Client: Tryptophan stands out at this site, and it recurs in the motif that names the target, a YXWGXW repeat-containing protein from a Verrucomicrobiota bacterium.

The target is: MLATLAASFFALTITPGRAQVFVRVAPPAPIVEPGPPRPPGPGYVWVAGHWHWNGYRWVWRHGHYVLRPRGRGEWVPAHYDRRPGGWVYVPGHWR

The starting nanobody is: DVQLVESGGGLVQPGGSLRLSCAASESLSGFGAMAWYRQGPGEQRELVAVIDSGGRTGYADSVKGRFTISRDNAKNMVYLLMSNLRPEDTAVYYCNRYGGEPWGQGTQVTVSS

This is the structural model for those sequences.
Amino acid sequence: MLATLAASFFALTITPGRAQVFVRVAPPAPIVEPGPPRPPGPGYVWVAGHWHWNGYRWVWRHGHYVLRPRGRGEWVPAHYDRRPGGWVYVPGHWR
Amino acid sequence: DVQLVESGGGLVQPGGSLRLSCAASESLSGFGAMAWYRQGPGEQRELVAVIDSGGRTGYADSVKGRFTISRDNAKNMVYLLMSNLRPEDTAVYYCNRYGGEPWGQGTQVTVSS
Repeated sequence: MLATLAASFFALTITPGRAQVFVRVAPPAPIVEPGPPRPPGPGYVWVAGHWHWNGYRWVWRHGHYVLRPRGRGEWVPAHYDRRPGGWVYVPGHWR
Repeated sequence: DVQLVESGGGLVQPGGSLRLSCAASESLSGFGAMAWYRQGPGEQRELVAVIDSGGRTGYADSVKGRFTISRDNAKNMVYLLMSNLRPEDTAVYYCNRYGGEPWGQGTQVTVSS
């Protein structure tokens, strides 16, 4: 019997209609990358490296710049909130 | 907006210790990871330490074994305990939501031989 497949199946549970994702597999420890390079131009916001859940596994996304959309003020970085039985992953977004 | 206020910097001799504090205007339980950065004279801002919402930590190689990041979500505080300080640690230190905006004024640490 494939108990590991059952555990993997639970790791793919997604809450419909929300910007956040429930994941039973803990994200790995954070990696410390070098500080941000010079921005490409005005209006760019540094997005620090972080673990991203791609639907199947955690993958490291390296630090990079994104251009601030017109009419948006604040970048909210990706984060992970511990919950009973797993983690809630909230991807980075503008508010 | 979230406000982050750094404090605890100062002048110390090499080998000394300091504890930096970061007070948040909002509850840290919704922030996820928190970090300390530093910027030395004429240098780029660099990530020094990170602590995620689960309490796991990461450190730059230059400070590993000497610095300890911690957080107290109940008090909305993040700390950086710095020991065995070196002149190379001289910088303005910033607390931040791991790569987020805005940045505070920072707190100056000067290690003078």

How do they meet?

Consultant: Every structure and outcome here is a computed prediction, with no binding measurement behind it. Numbering runs sequentially along each chain, without an antibody scheme. The binder's CDR2 loop meets target P27, P30 and Y80, while CDR3 rests against target A48 and G49 and pairs with R68.

Client: What comes of F to Y at position 31 with G to D at position 54?

Consultant: Predicted affinity rises sharply, making this the running best. In CDR1, F31 grazes target H79, while Y31 has no lasting contact. In CDR2, G54 only brushes target W87, whereas D54 hydrogen-bonds to it and forms a salt bridge with target R82. That suggests the aspartate matters more, though the mutations arrive together.

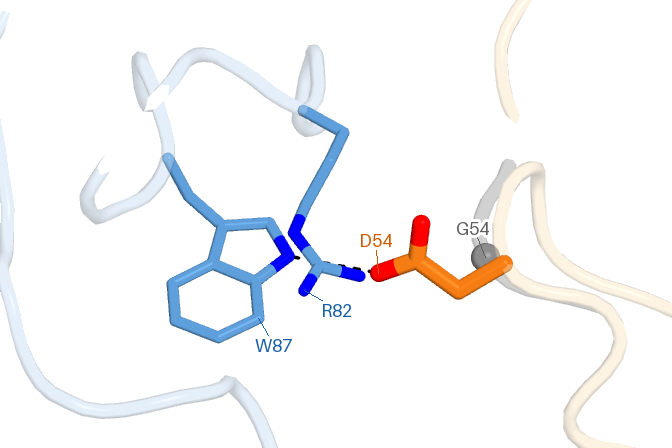
G to D at position 54 beside target R82 and W87, with the old residue gray, the new orange and the target blue. Throughout, dashed lines are the polar contacts of just the one model drawn; a bond that most other predictions lack is treated as absent in the text.

Client: And A to L at position 33?

Consultant: It is predicted to stabilize the complex and is kept. This CDR1 alanine has no steady partner, but leucine reaches target P30 and Y80. Covering those rings probably outweighs the loss of binder D54's hydrogen bond to target W87.

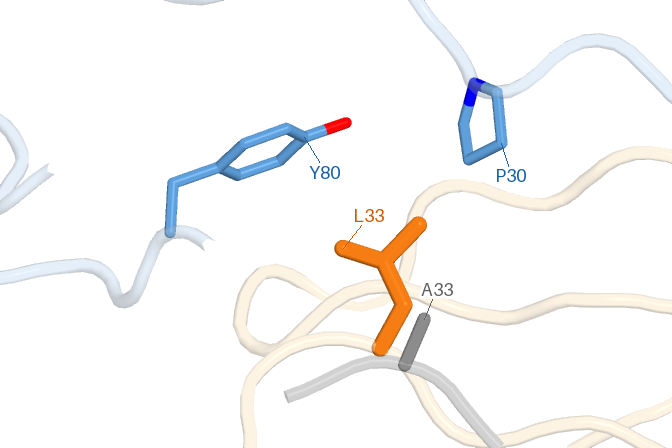
A to L at position 33, with target P30 and Y80.

Client: How about R to F at position 97?

Consultant: Predicted affinity falls, so arginine stays. In CDR3, R97 lies against target P77, while phenylalanine finds no stable contact, and binder L33 loses target P30. A rigid ring may be unable to follow the flexible arginine's path.

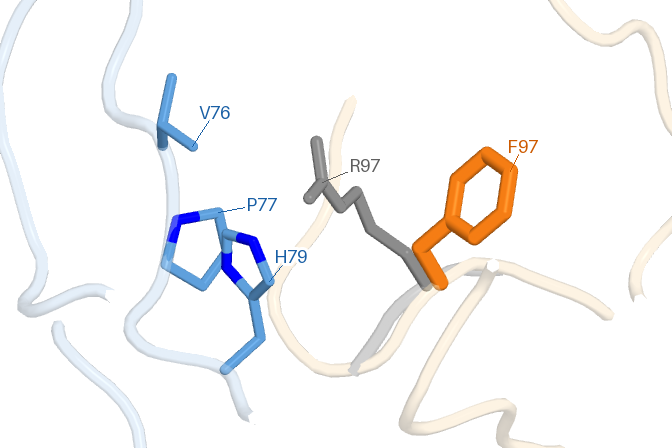
R to F at position 97, with target V76, P77 and H79.

Client: What does G to D at position 99 do?

Consultant: This CDR3 mutation is predicted to destabilize the complex and is dropped. Glycine skims target A48, W75 and P77; aspartate skims W46, A48 and P77. It plausibly brings a charge into nonpolar surroundings with nothing to balance it.

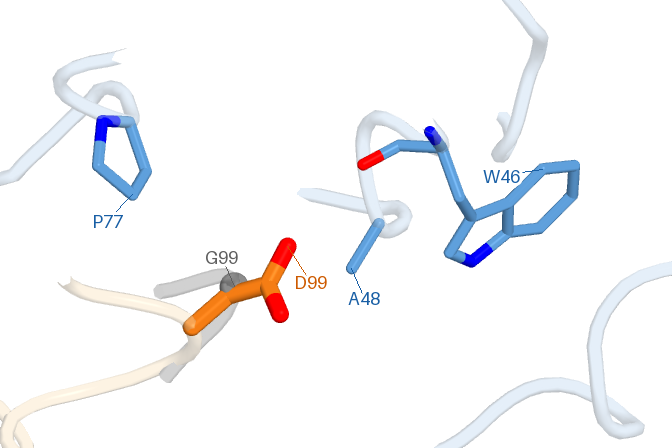
G to D at position 99, with target W46, A48 and P77.

Client: And D to I at position 54?

Consultant: Predicted affinity falls steeply, and aspartate remains. Isoleucine settles against target P27, Y80 and W87 but gives up the salt bridge to R82, whose backbone also loses a hydrogen bond from binder S53. Nonpolar contact seems a poor exchange for those polar links.

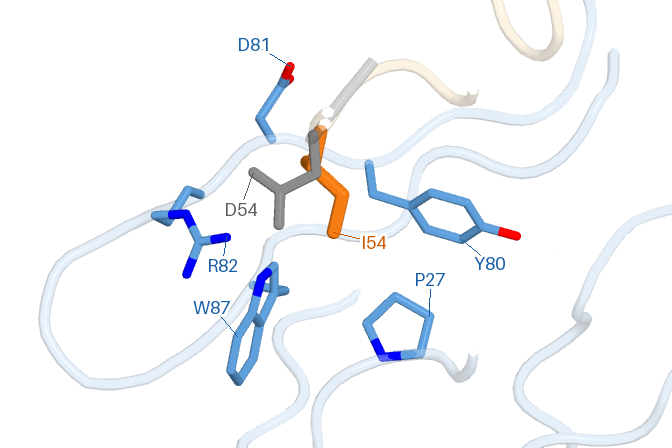
D to I at position 54, the old binder overlaid on the new pose, with target P27, Y80, R82 and W87.

Client: What about L to I at position 33?

Consultant: The candidate's predicted affinity falls, so leucine is retained. Isoleucine keeps target Y80 but loses P30. It branches closer to the backbone, which may stop it spanning both rings despite being the same size.

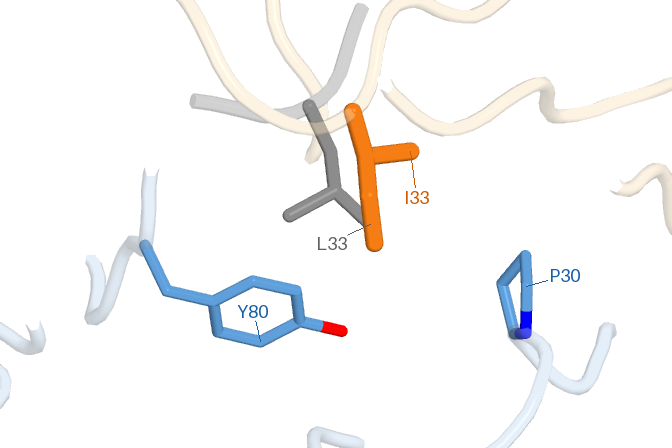
L to I at position 33, with target P30 and Y80.

Client: How does D to P at position 52 fare?

Consultant: It is predicted to destabilize the complex greatly and is discarded. Aspartate only brushes target P30, Y80 and W87, and proline holds no contact. However, the binder shifts, losing links to target Y80, D81 and R82. Proline's constrained backbone may distort CDR2.

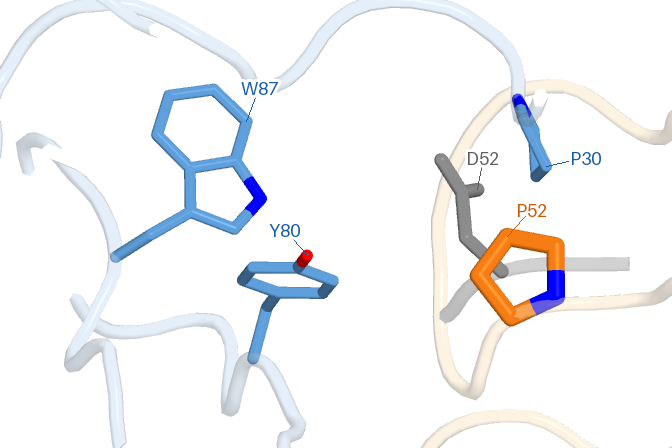
D to P at position 52, with target P30, Y80 and W87.

Client: And Y to F at position 98?

Consultant: Predicted affinity rises, giving a new running best. Tyrosine rests on target A48 and G49 and hydrogen-bonds to the G49 backbone; phenylalanine sits against A48 and H50. Binder E101 also gains a salt bridge to target R68 and hydrogen bonds to the W75 backbone. Removing the hydroxyl may let CDR3 settle more favorably.

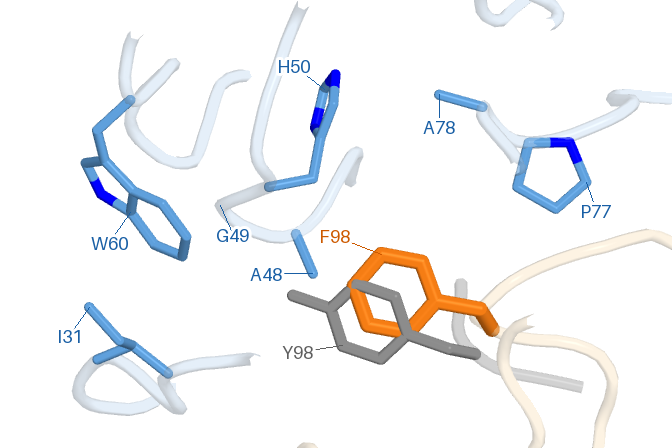
Y to F at position 98, with target residues including A48, G49 and H50.

Client: What follows from G to S at position 100?

Consultant: Serine is predicted to stabilize the complex and joins the running best. Glycine hardly reaches target W75 and P77, whereas serine fits against P77. The backbones of binder G30 and E101 gain hydrogen bonds to target R82 and R95, respectively. A small side chain may fill a gap and steady CDR3.

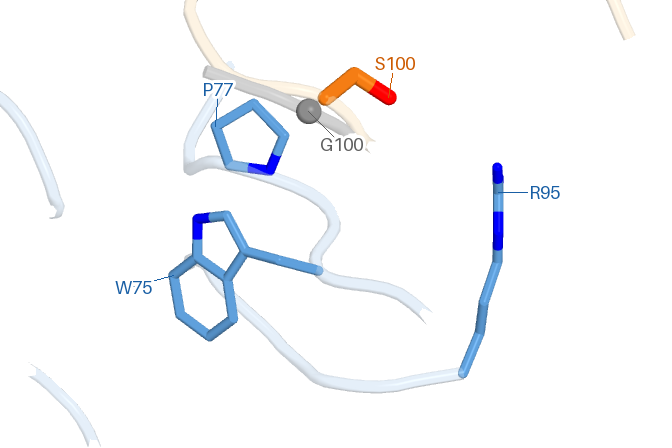
G to S at position 100, with target W75, P77 and R95.

Client: And T to Y at position 57?

Consultant: Predicted affinity is about the same, so the running best stands. Both residues merely graze target P30 from CDR2, and the larger ring apparently finds nothing more to hold.

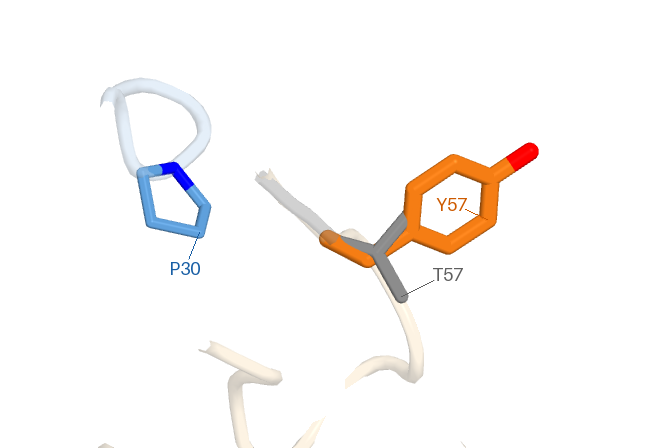
T to Y at position 57, with target P30.

Client: What about T to I at position 57 plus Y to I at position 59?

Consultant: Together they leave predicted affinity level, and neither is kept. Before and after, these CDR2 positions only skim target P30 and V32, respectively. Binder D54 regains its salt bridge with target R82, without evident benefit.

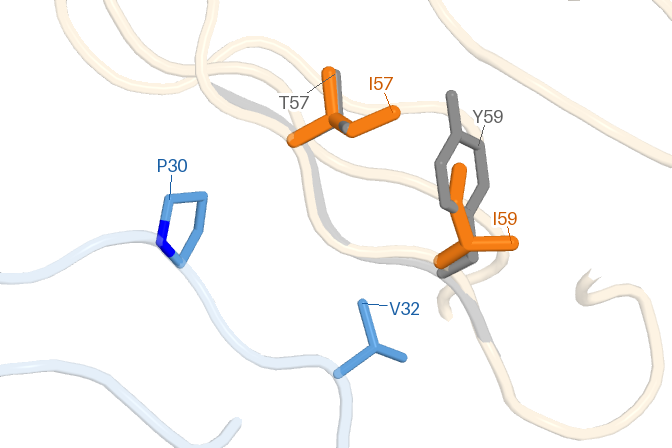
T to I at position 57 and Y to I at position 59, with target P30 and V32.

Client: How about F to L at position 98?

Consultant: The complex is predicted to be about as stable, and phenylalanine stays. Leucine holds target A48 but loses H50, while binder D54 pairs with target R82. An aromatic ring appears dispensable here.

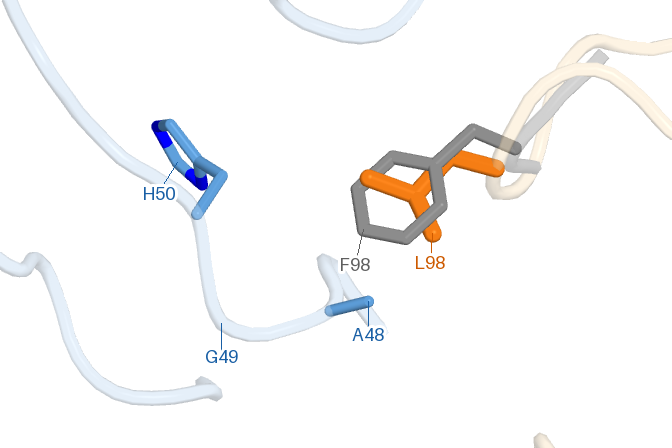
F to L at position 98, with target A48, G49 and H50.

Client: And G to A at position 99?

Consultant: Predicted affinity falls, so glycine is retained. Alanine scarcely meets target P77, much like glycine, but neighboring binder F98 moves from target A48 and H50 to P77 and H79. Even a methyl group seems to rearrange the loop.

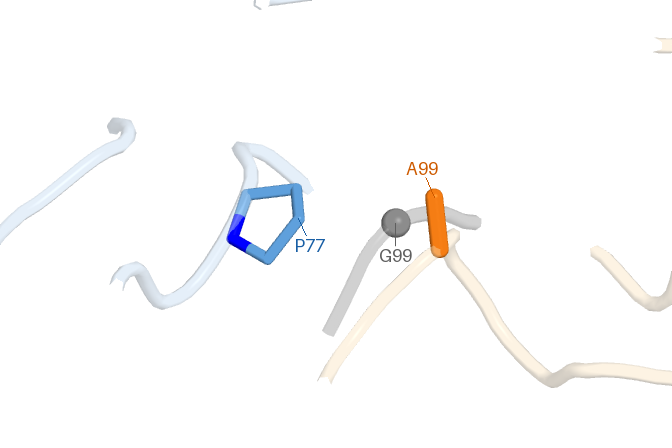
G to A at position 99, with target P77.

Client: What does T to V at position 57 give?

Consultant: Predicted affinity holds steady, leaving threonine in place. Valine swaps a hydroxyl for a methyl and has the same glancing contact with target P30, consistent with a position at the interface's edge.

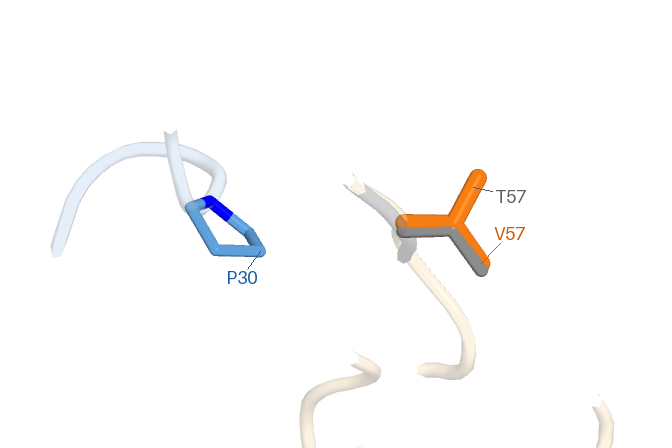
T to V at position 57, with target P30.

Client: And G to R at position 32?

Consultant: This CDR1 mutation is predicted to destabilize the complex and is set aside. Glycine's backbone hydrogen-bonds to target D81; arginine instead lies on target P27 and Y80. Binder L33 loses Y80, and binder G30 loses its bond to target R82, so the long side chain may displace its neighbors.

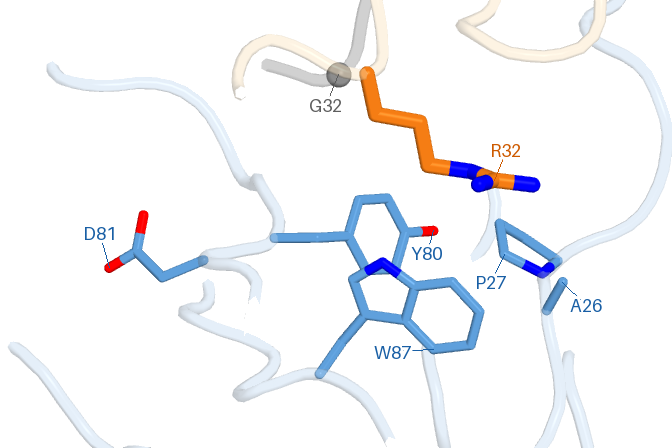
G to R at position 32, with target residues including P27, Y80 and D81.

Client: How does G to L at position 99 fare?

Consultant: Predicted affinity falls sharply, and the running best is unchanged. Leucine presses on target A48 and P77, more contact than glycine makes. Yet binder F98 loses A48, and binder E101 loses its backbone pairing with target W75. The added bulk probably disrupts more useful contacts.

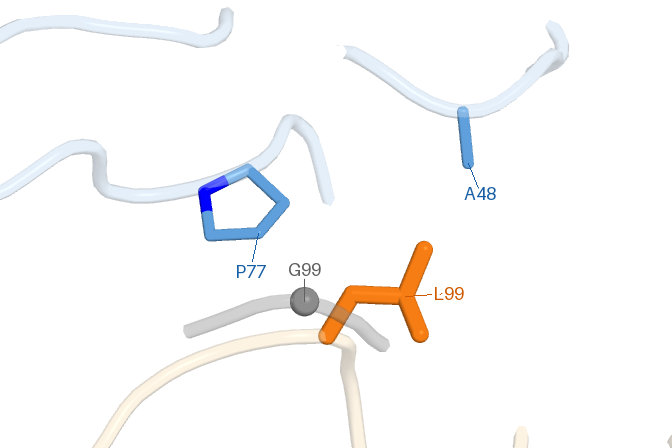
G to L at position 99, with target A48 and P77.

Client: What about G to D at position 30 with R to Y at position 56?

Consultant: The pair is predicted to destabilize the complex severely and is not kept. In the running best, binder G30 pairs backbone to backbone with target R82, while binder R56 hydrogen-bonds to the backbone of target P27 and P28 and rests on A29. The candidate cannot be placed reliably, so its contacts are unknown, and neither mutation can be blamed alone.

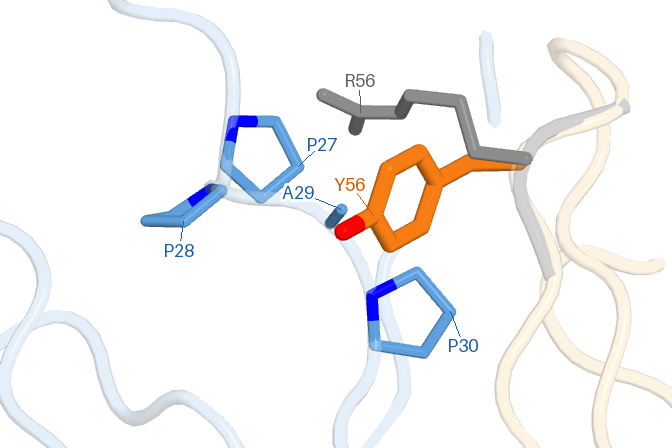
R to Y at position 56, the variant overlaid on the earlier pose, with target P27, P28, A29 and P30.

Client: Which design is best overall?

Consultant: The one carrying Y31, L33, D54, F98 and S100, with predicted affinity far above the start's and a confidently modelled interface: DVQLVESGGGLVQPGGSLRLSCAASESLSGYGLMAWYRQGPGEQRELVAVIDSDGRTGYADSVKGRFTISRDNAKNMVYLLMSNLRPEDTAVYYCNRFGSEPWGQGTQVTVSS

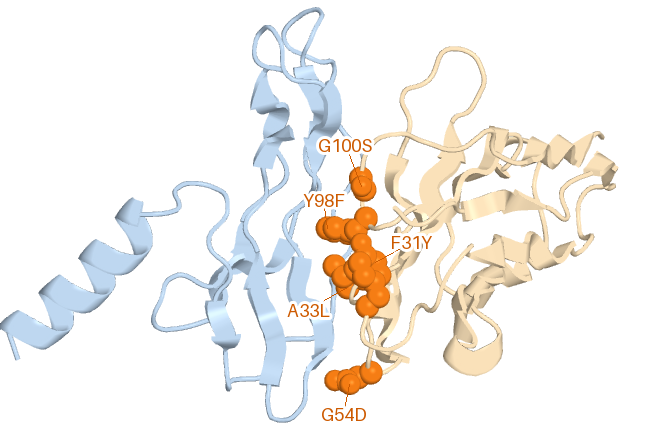
The final complex, target pale blue and binder pale orange, with side chains that differ from the start as orange spheres.

Client: So what does this target want from a binder?

Consultant: The predictions favor fitted nonpolar contacts surrounded by backbone hydrogen bonds. That means leucine at binder position 33 across target P30 and Y80, phenylalanine or leucine at 98 on target A48, and serine at 100 against target P77. They prefer arginine to phenylalanine at 97, and aspartate to isoleucine at 54, although its salt bridge with target R82 comes and goes and is absent from the final model.

Binder E101 engages target R68, W75 and R95, binder R56 holds the target's proline-rich loop, and framework Q44 meets target P36, P37 and Y65, though none is mutated alone. Binder position 57 accepts varied side chains without gain. The predictions favor keeping glycine at 32 and 99, and avoiding proline at 52 or the paired mutations at 30 and 56. Added contact seems to help little when it dislodges neighboring residues.